# Shaping a minibinder for a Crocinitomicaceae N-acetyltransferase

The target is an N-acetyltransferase from Crocinitomicaceae.

Target sequence: MDFTIRHYEASDKQGVLAVFDANCPTFFAHEERQYLESYLDNEIEIYAVIEVDGKIVGSGGVNTESTEDGKKGVISWGMIHPDFQGMKLGRKLLEWRIAQLKSIPAVTTIVVRTSQLVAAFYAKKGFVLKHVEADFWAPGFDLYDMELGIER

Starting binder: MTEEEQKLYDEYEKGFEADMRIIYGSYLEKKKKGLLSDREAQERLSEIFDEYQAVFDHAVELVEEEMERRK

Backbone model:
Amino acid sequence: MDFTIRHYEASDKQGVLAVFDANCPTFFAHEERQYLESYLDNEIEIYAVIEVDGKIVGSGGVNTESTEDGKKGVISWGMIHPDFQGMKLGRKLLEWRIAQLKSIPAVTTIVVRTSQLVAAFYAKKGFVLKHVEADFWAPGFDLYDMELGIER
Amino acid sequence: MTEEEQKLYDEYEKGFEADMRIIYGSYLEKKKKGLLSDREAQERLSEIFDEYQAVFDHAVELVEEEMERRK
């Protein structure tokens, strides 16, 4: 499947919101749409859209947080239209986003908060487990705090 | 991939979807009880959902690890 990942532009907002809406109610409540709207208007640092045949079918970005030693990079608001999930678009978008963080000289670490079910995926990419909190996401679903140190 | 590996892969993907629905239900309950703000719940859901989608493309690796653990 041919697809393009490109930087988000303000004219893409409705297309991105349509992807959010398509993931309701399975993964989001429609009432939570306002948080994505605010993010798109006020909080973007680097955000991307995925296009297939001129239609937005996914989006996601990164943000940074200041630390004593530089900045931490985080993954922000990644979504794939349900009809396009399982087709490697989510993985490609994640790789694109990690590359963006690595290109920012001030970013010294990339952090993810994940679960025991997904931690092996990140470990294979070089992420190191730093903290576990039992039942953080739900009973039986633990927080795995993982970090990737960026070598320059 | 063998039929047994494909079956395990399919079960793993269904498990991810089911797990995400359990996590979502837990956050709806916490929001209803006032234990979590709407914004905090959405941030947590978006974060774990993002990772769910990315890991689908690596489900083969997760199946291989599970098969290794079963030896």
């Amino acid at each position: 499947m041919d697809f393009t990942i490109r930087h988000y532009e303000a004219s893409d907002k409705q297309g991105v919101l349509a992807v959010f809406d398509a993931n309701c109610p399975t993964f989001f409540a429609h009432e939570e749409r306002q948080y994505l709207e605010s993010y798109l208007d006020n909080e973007i640092e680097i955000y991307a859209v995925i296009e297939v045949d001129g239609k937005i079918v996914g989006s996601g970005g990164v943000n940074t947080e200041s630390t004593e030693d530089g900045k931490k990079g985080v993954i922000s608001w990644g979504m794939i239209h349900p009809d396009f999930q399982g087709m490697k678009l989510g993985r490609k978008l994640l790789e694109w986003r990690i590359a963006q963080l690595k290109s920012i000289p001030a970013v010294t670490t990339i952090v993810v908060r994940t679960s025991q079910l997904v931690a092996a995926f990140y470990a294979k990419k070089g992420f190191v487990l730093k903290h576990v909190e039992a039942d953080f996401w739900a009973p039986g679903f633990d927080l795995y705090d993982m970090e990737l140190g960026i070598e320059r | 991939m063998t039929e047994e590996e494909q079956k395990l892969y399919d079960e793993y993907e269904k498990g991810f979807e089911a797990d995400m629905r359990i996590i979502y239900g837990s956050y709806l309950e916490k929001k209803k009880k006032g234990l979590l703000s709407d914004r905090e719940a959405q941030e947590r859901l978006s974060e774990i959902f993002d990772e769910y989608q990315a890991v689908f493309d690596h489900a083969v690796e997760l199946v291989e690890e599970e098969m290794e653990r079963r030896k």

All structures and binding effects here are computed estimates, and only experiments could confirm them.

## Side chains along the two helices

What happens when Y24F+E65L removes a hydroxyl from the binder's first helix and a charge from its second? The pair is predicted to be damaging. Neither the starting design nor the mutant has a reliable placement on the target, so contacts cannot explain the result. The starting design remains the current lead.

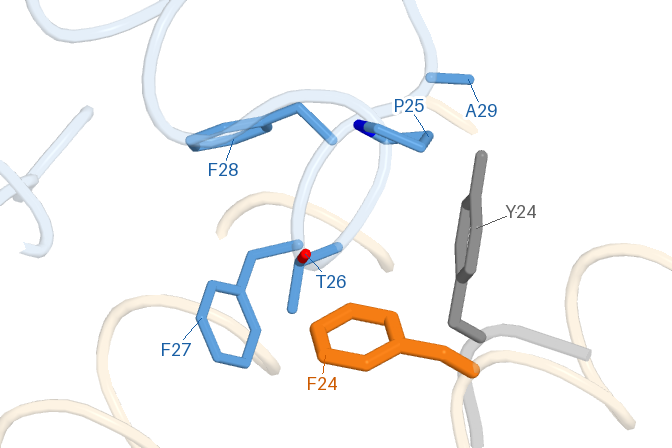
Y24F near target Thr26, Phe27 and Phe28, with the old side chain gray, the new one orange and target residues blue. Throughout, dashed lines are the polar contacts of just the one model drawn; the text follows the consensus of the predictions, so the two can differ.

How does E61I fare, trading an acid in the second helix for a branched hydrocarbon? It is inferior by the score. The binding mode is uncertain with either residue, and the swap is dropped.

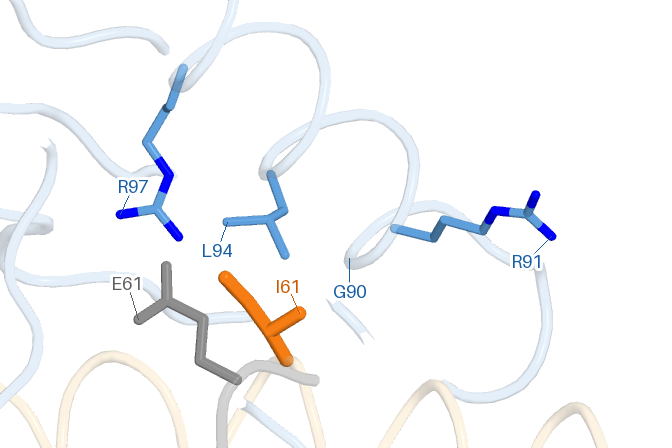
E61I near target Arg91, Leu94 and Arg97, with the old binder laid onto the new pose.

And Q42D, which puts a short acid early in the second helix? This is a predicted loss. Aspartate forms helices less readily than glutamine, which could matter, but there is still no dependable pose to interpret.

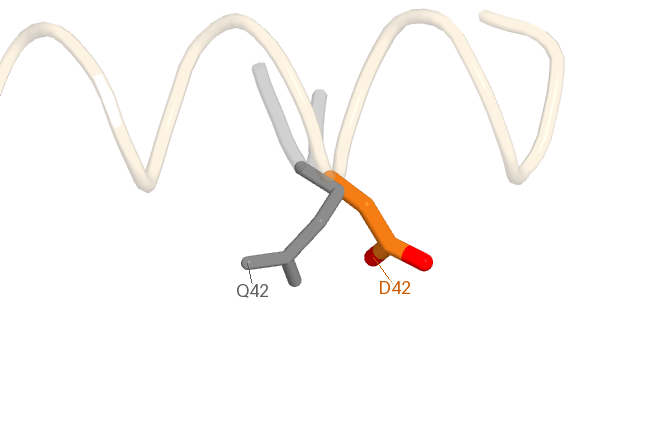
Q42D, with the old binder laid onto the new pose and no target residue close enough to draw.

What if D38V+E65W replaces two acids of the second helix with hydrophobic residues? The mutant is predicted to destabilize the complex. Its position on the target stays unresolved, and neither swap can be blamed alone.

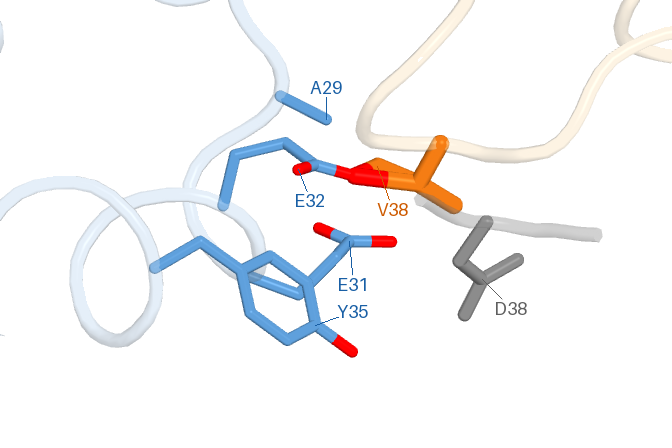
D38V near target Glu31, Glu32 and Tyr35.

What does an aromatic ring do in that helix, with D57Y? It too is predicted to be damaging. No trustworthy contacts emerge to say why, and the current lead keeps Asp57.

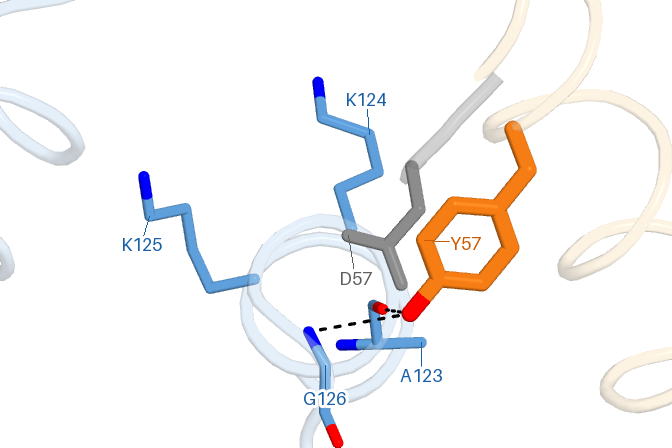
D57Y near target Lys124 and Lys125, with the old binder laid onto the new pose.

How does Q42A compare, cutting the binder's glutamine back to a methyl group? It is predicted to be advantageous. The binder now takes a well-defined position, with Ala42 resting against target Tyr35. Since aspartate here is a predicted loss, the likely preference is for a small, uncharged residue that favors a helix and can sit close to an aromatic ring. This mutant becomes the current lead.

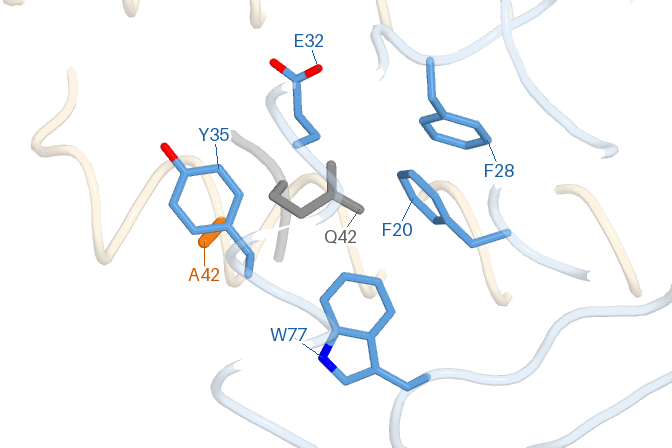
Q42A near target Glu32, Tyr35 and Trp77.

## The first helix and its partners in the second

Does side-chain branching matter in the first helix, as in L28I? The swap is predicted to be tolerated. Neither residue makes lasting contact with the target, which may explain the indifference. A distant salt bridge from binder Glu61 to target Arg91 disappears without an obvious cause, and the current lead keeps leucine.

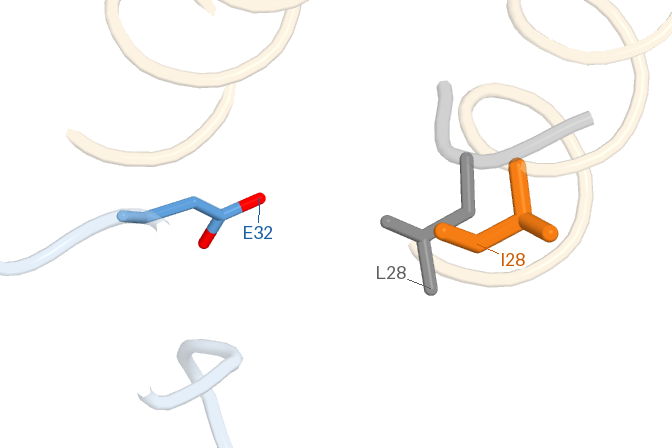
L28I near target Glu32.

What comes of R21Q+E64T, which neutralizes a charge on each helix? The pair is a predicted loss. In the current lead, binder Arg21 only grazes target Thr26, while binder Glu64 forms a salt bridge with target Lys88. The mutant has no reliable pose. Threonine cannot supply that charge pairing, a plausible cause, although the Arg21 swap may contribute.

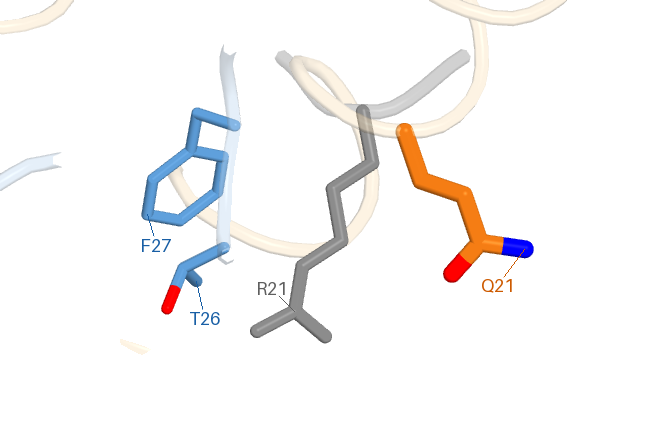
R21Q near target Thr26 and Phe27, with the mutant laid onto the earlier design's pose.

How does K30R+H58N do, with one polar swap on each helix? It is predicted to stabilize the complex. Binder Lys30 merely brushes target Phe136 and Trp137, whereas Arg30 hydrogen-bonds to their backbone. In the second helix, Asn58 lies against target Phe121 just as histidine does. Arginine's reach and multiple donors suit exposed backbone carbonyls, but its effect is not isolated from that of Asn58. Both swaps enter the current lead.

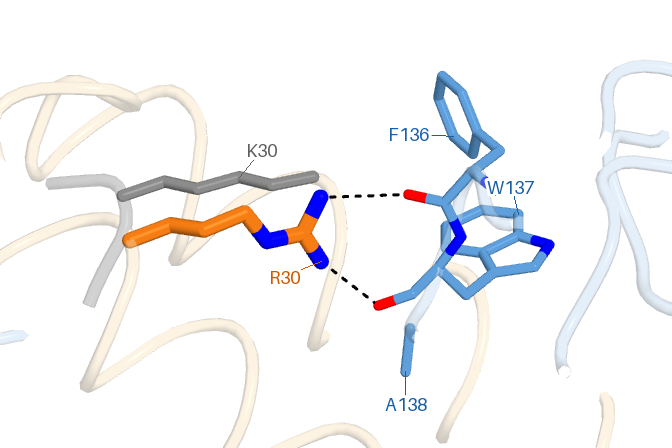
K30R near target Phe136, Trp137 and Ala138.

## The middle of the interface

What follows from D19E+D50T, which lengthens one aspartate and neutralizes another? The predicted loss is large. Binder Asp19, in the first helix, leans on target Phe141. Binder Asp50, in the second, sits against target Gly78, hydrogen-bonds to its backbone and pairs with target Arg97. The mutant no longer docks convincingly. A carboxylate can serve both backbone and arginine in a way threonine cannot, so position 50 is the likelier culprit, though Glu19 is not cleared.

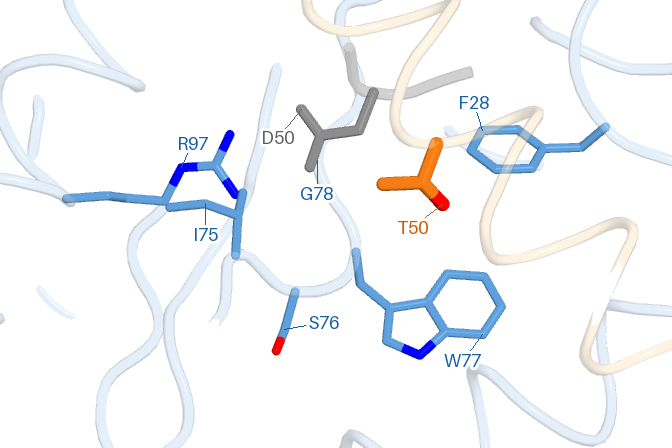
D50T near target Trp77, Gly78 and Arg97.

What about F49D+Y52S, turning two rings on the second helix into small polar groups? This mutant is far inferior by the score. Binder Phe49 nestles among target Asn23, Phe27, Phe28 and Met79, while binder Tyr52 hydrogen-bonds to target Ser115 and covers Val118. With both gone, the pose becomes uncertain. The pair probably gives up too much nonpolar surface, and an acid would be costly to bury among phenylalanines.

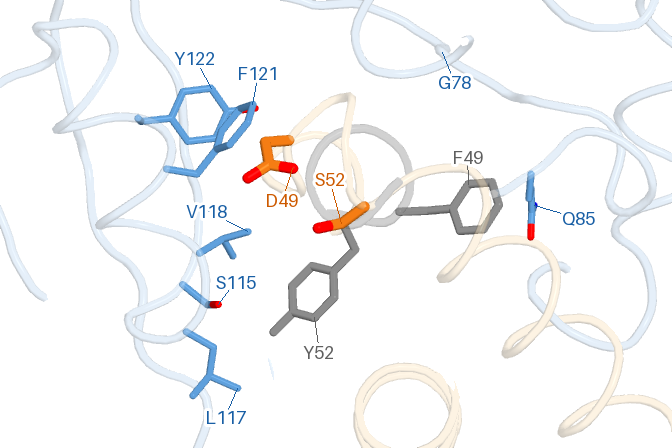
F49D+Y52S near target Ser115, Val118 and Phe121, with the mutant laid onto the earlier design's pose.

Then how does D19G+F49W fare, removing one side chain and enlarging another? It is predicted to be damaging. Binder Trp49 reaches the same target residues as phenylalanine, so its bulk finds no new partner. Binder Gly19 hardly reaches target Phe141, and binder Phe16 loses touch with target Phe27. The loss could reflect glycine's poor packing and helix propensity, crowding by tryptophan, or both.

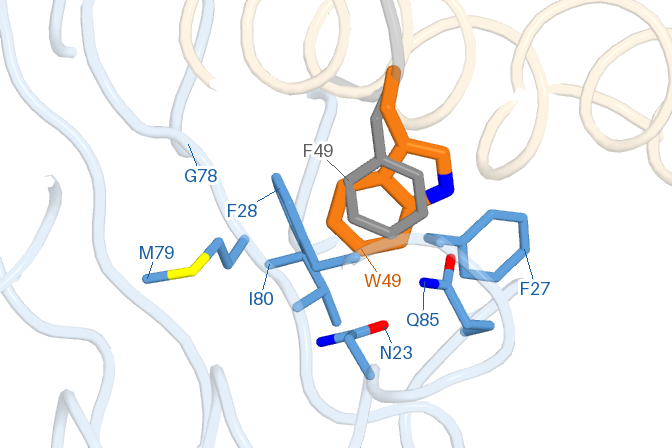
F49W near target Phe27, Phe28 and Met79.

What do the conservative swaps L45M+E47D do in the second helix? They are predicted to be tolerated. Binder Met45 keeps leucine's contact with target Phe28 and adds Phe27. Binder Asp47, like glutamate, pairs with target Arg113 and lies against Trp137. Elsewhere, binder Tyr24 gains packing and Glu51 a hydrogen bond, while binder Phe16 and Phe49 lose some contact. Preserving hydrophobicity and charge seems to be enough here, and the current lead is unchanged.

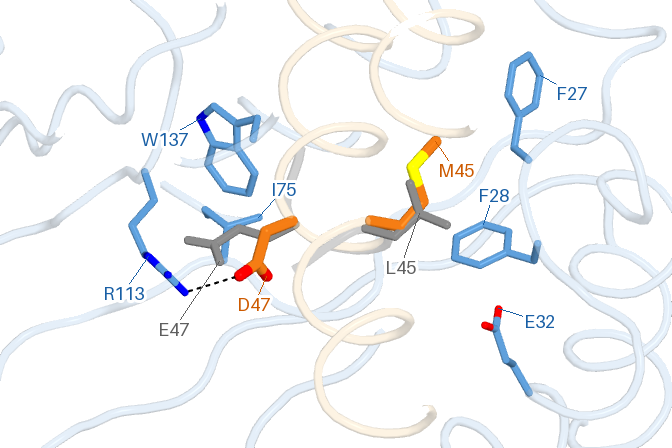
L45M+E47D near target Phe27, Phe28, Arg113 and Trp137.

And Q53A, which trims a glutamine midway along the second helix? It brings a large predicted gain. Binder Gln53 hydrogen-bonds to the backbone of target Gly78 and Ile80 and presses against Met79 and Ile80, whereas alanine only skims this loop. Meanwhile binder Phe16, Asp19 and Met20 all gain contact with target Leu117, although packing is lost from binder Phe16 to target Phe27, binder Tyr27 to target Trp137, and binder Asp38 to target Tyr35.

The local contacts alone would suggest the opposite outcome. One reading is that glutamine props the binder away from a better overall fit, so its hydrogen bonds cost more than they return. Ala53 joins the current lead.

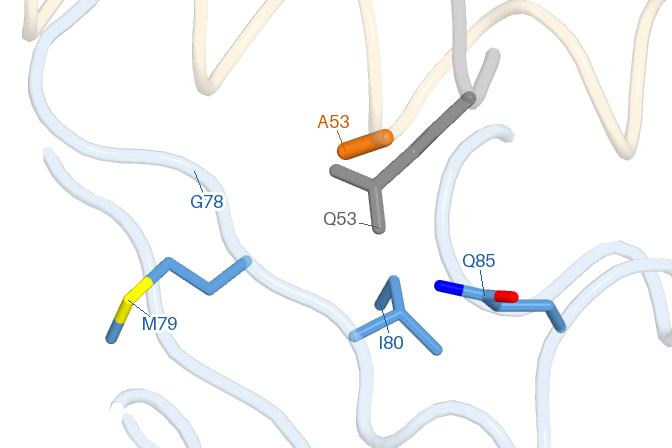
Q53A near target Gly78, Met79 and Ile80.

## The far end of the second helix and its neighbors

What is the effect of adding two positive charges with F56R+E65R? The mutant is predicted to destabilize the complex. Binder Arg56 keeps phenylalanine's contact with target Gln85 and adds a hydrogen bond to it. Binder Arg65, however, gives up glutamate's salt bridge with target Lys124 and finds no steady partner. Binder Asp57 gains contact with target Phe121, and binder Met20 leaves target Leu117. Reversing the charge beside a lysine is a plausible cause, though the swaps are not separated.

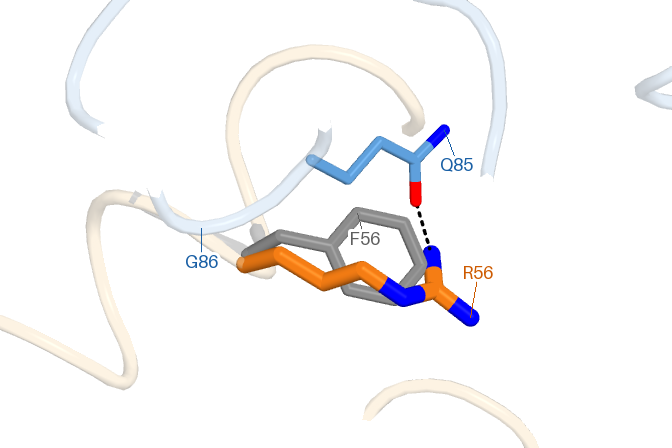
F56R near target Gln85 and Gly86.

How does Y27L+E65D compare, with a smaller residue on each helix? The score is essentially unchanged. Binder Asp65 maintains the salt bridge to target Lys124, suggesting that charge matters more than length here. Binder Leu27 loses tyrosine's hydrogen bond to target Glu32 and has no lasting contact. Binder Lys31 and Ala53 gain packing while binder Ile48 loses some, and neither swap is kept.

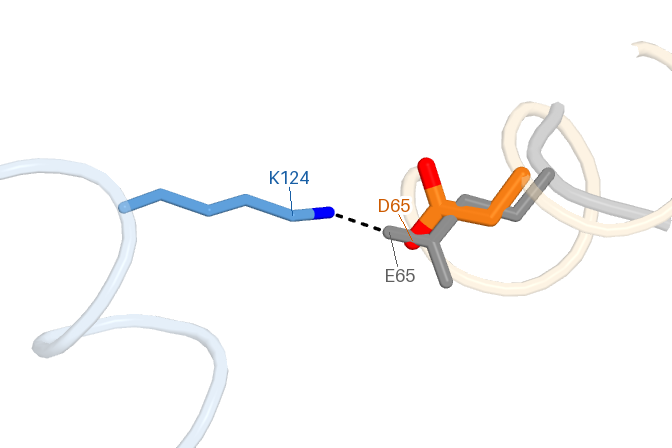
E65D near target Lys124.

What happens with V60L+E61V, at adjacent positions in the second helix? The pair is predicted to be severely damaging. Binder Val60 fits against target Gly86, and binder Glu61 forms salt bridges with target Arg91 and Lys124. The mutant has no dependable placement. Valine cannot balance those positive charges, and the earlier E61I also removes this acid with a predicted loss, though without a reliable pose. The larger Leu60 may additionally crowd the target's loop.

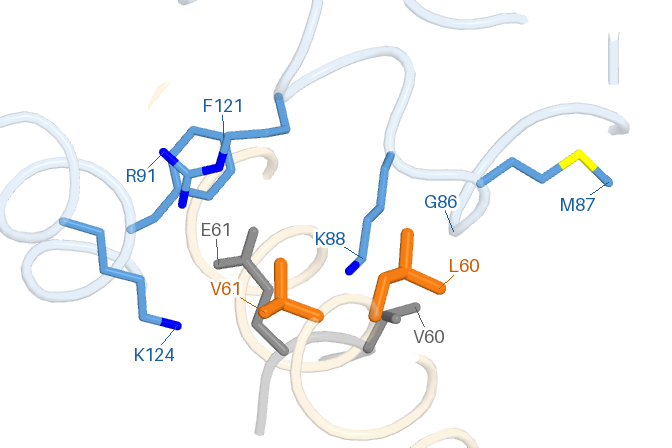
V60L+E61V near target Gly86, Arg91 and Lys124, with the mutant laid onto the earlier design's pose.

How does the second helix take Y52R+F56W, a cation and a larger ring? The pair is predicted to be tolerated. Binder Tyr52, which in the current lead lies against target Phe27 and Phe28, gives way to an arginine that hydrogen-bonds to target Asn23. Binder Trp56 extends the contact with target Gln85 to Ile80 and Pro82. Binder Tyr9 and Leu45 gain contacts, while binder Met20 and Arg21 lose some. These changes appear to offset one another, and the current lead stands.

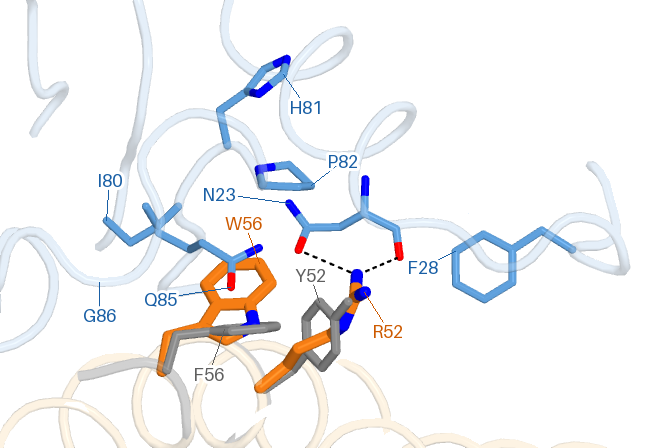
Y52R+F56W near target Asn23, Phe28, Pro82 and Gln85.

## What the target asks of a binder

The best design carries K30R+Q42A+Q53A+H58N. It is far superior to the start by the score, and its interface is predicted with confidence.

Final binder: MTEEEQKLYDEYEKGFEADMRIIYGSYLERKKKGLLSDREAAERLSEIFDEYAAVFDNAVELVEEEMERRK

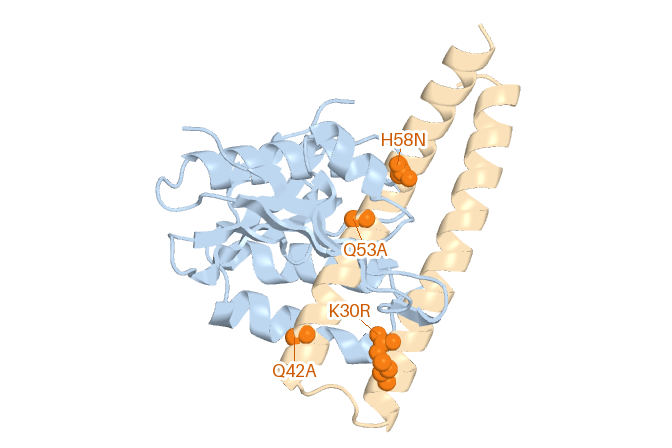
The whole final complex, with the target pale blue, the binder pale orange and side chains that differ from the start as orange spheres.

The predictions favor a hydrophobic center. Binder Phe49 meets target Phe20, Phe28, Trp77 and Met79, supported by binder Leu45, Ile48 and Tyr52, while binder Phe16, Asp19 and Met20 cover target Leu117. The clearest evidence, from single swaps, favors alanine at binder position 42, against target Tyr35, and at 53, beside the target's Gly78 to Ile80 loop.

They also favor acids facing the target's basic residues: binder Glu47 with target Arg113, Asp50 with Arg97, Glu61 with Arg91 and Lys124, Glu64 with Lys88, and Glu65 with Lys124. Aspartate appears acceptable at 47 and 65. Binder Arg30, bonded to the backbone of target Trp137, and binder Asn58, against target Val118 and Phe121, are favored as a pair.

The predictions argue against aspartate at binder position 42 and glutamine at 53. With less certainty, because those swaps come in pairs, they discourage shrinking the rings at 49 and 52 to small polar groups, removing the side chain at 19, and neutralizing or reversing the acids at 50, 61, 64 and 65.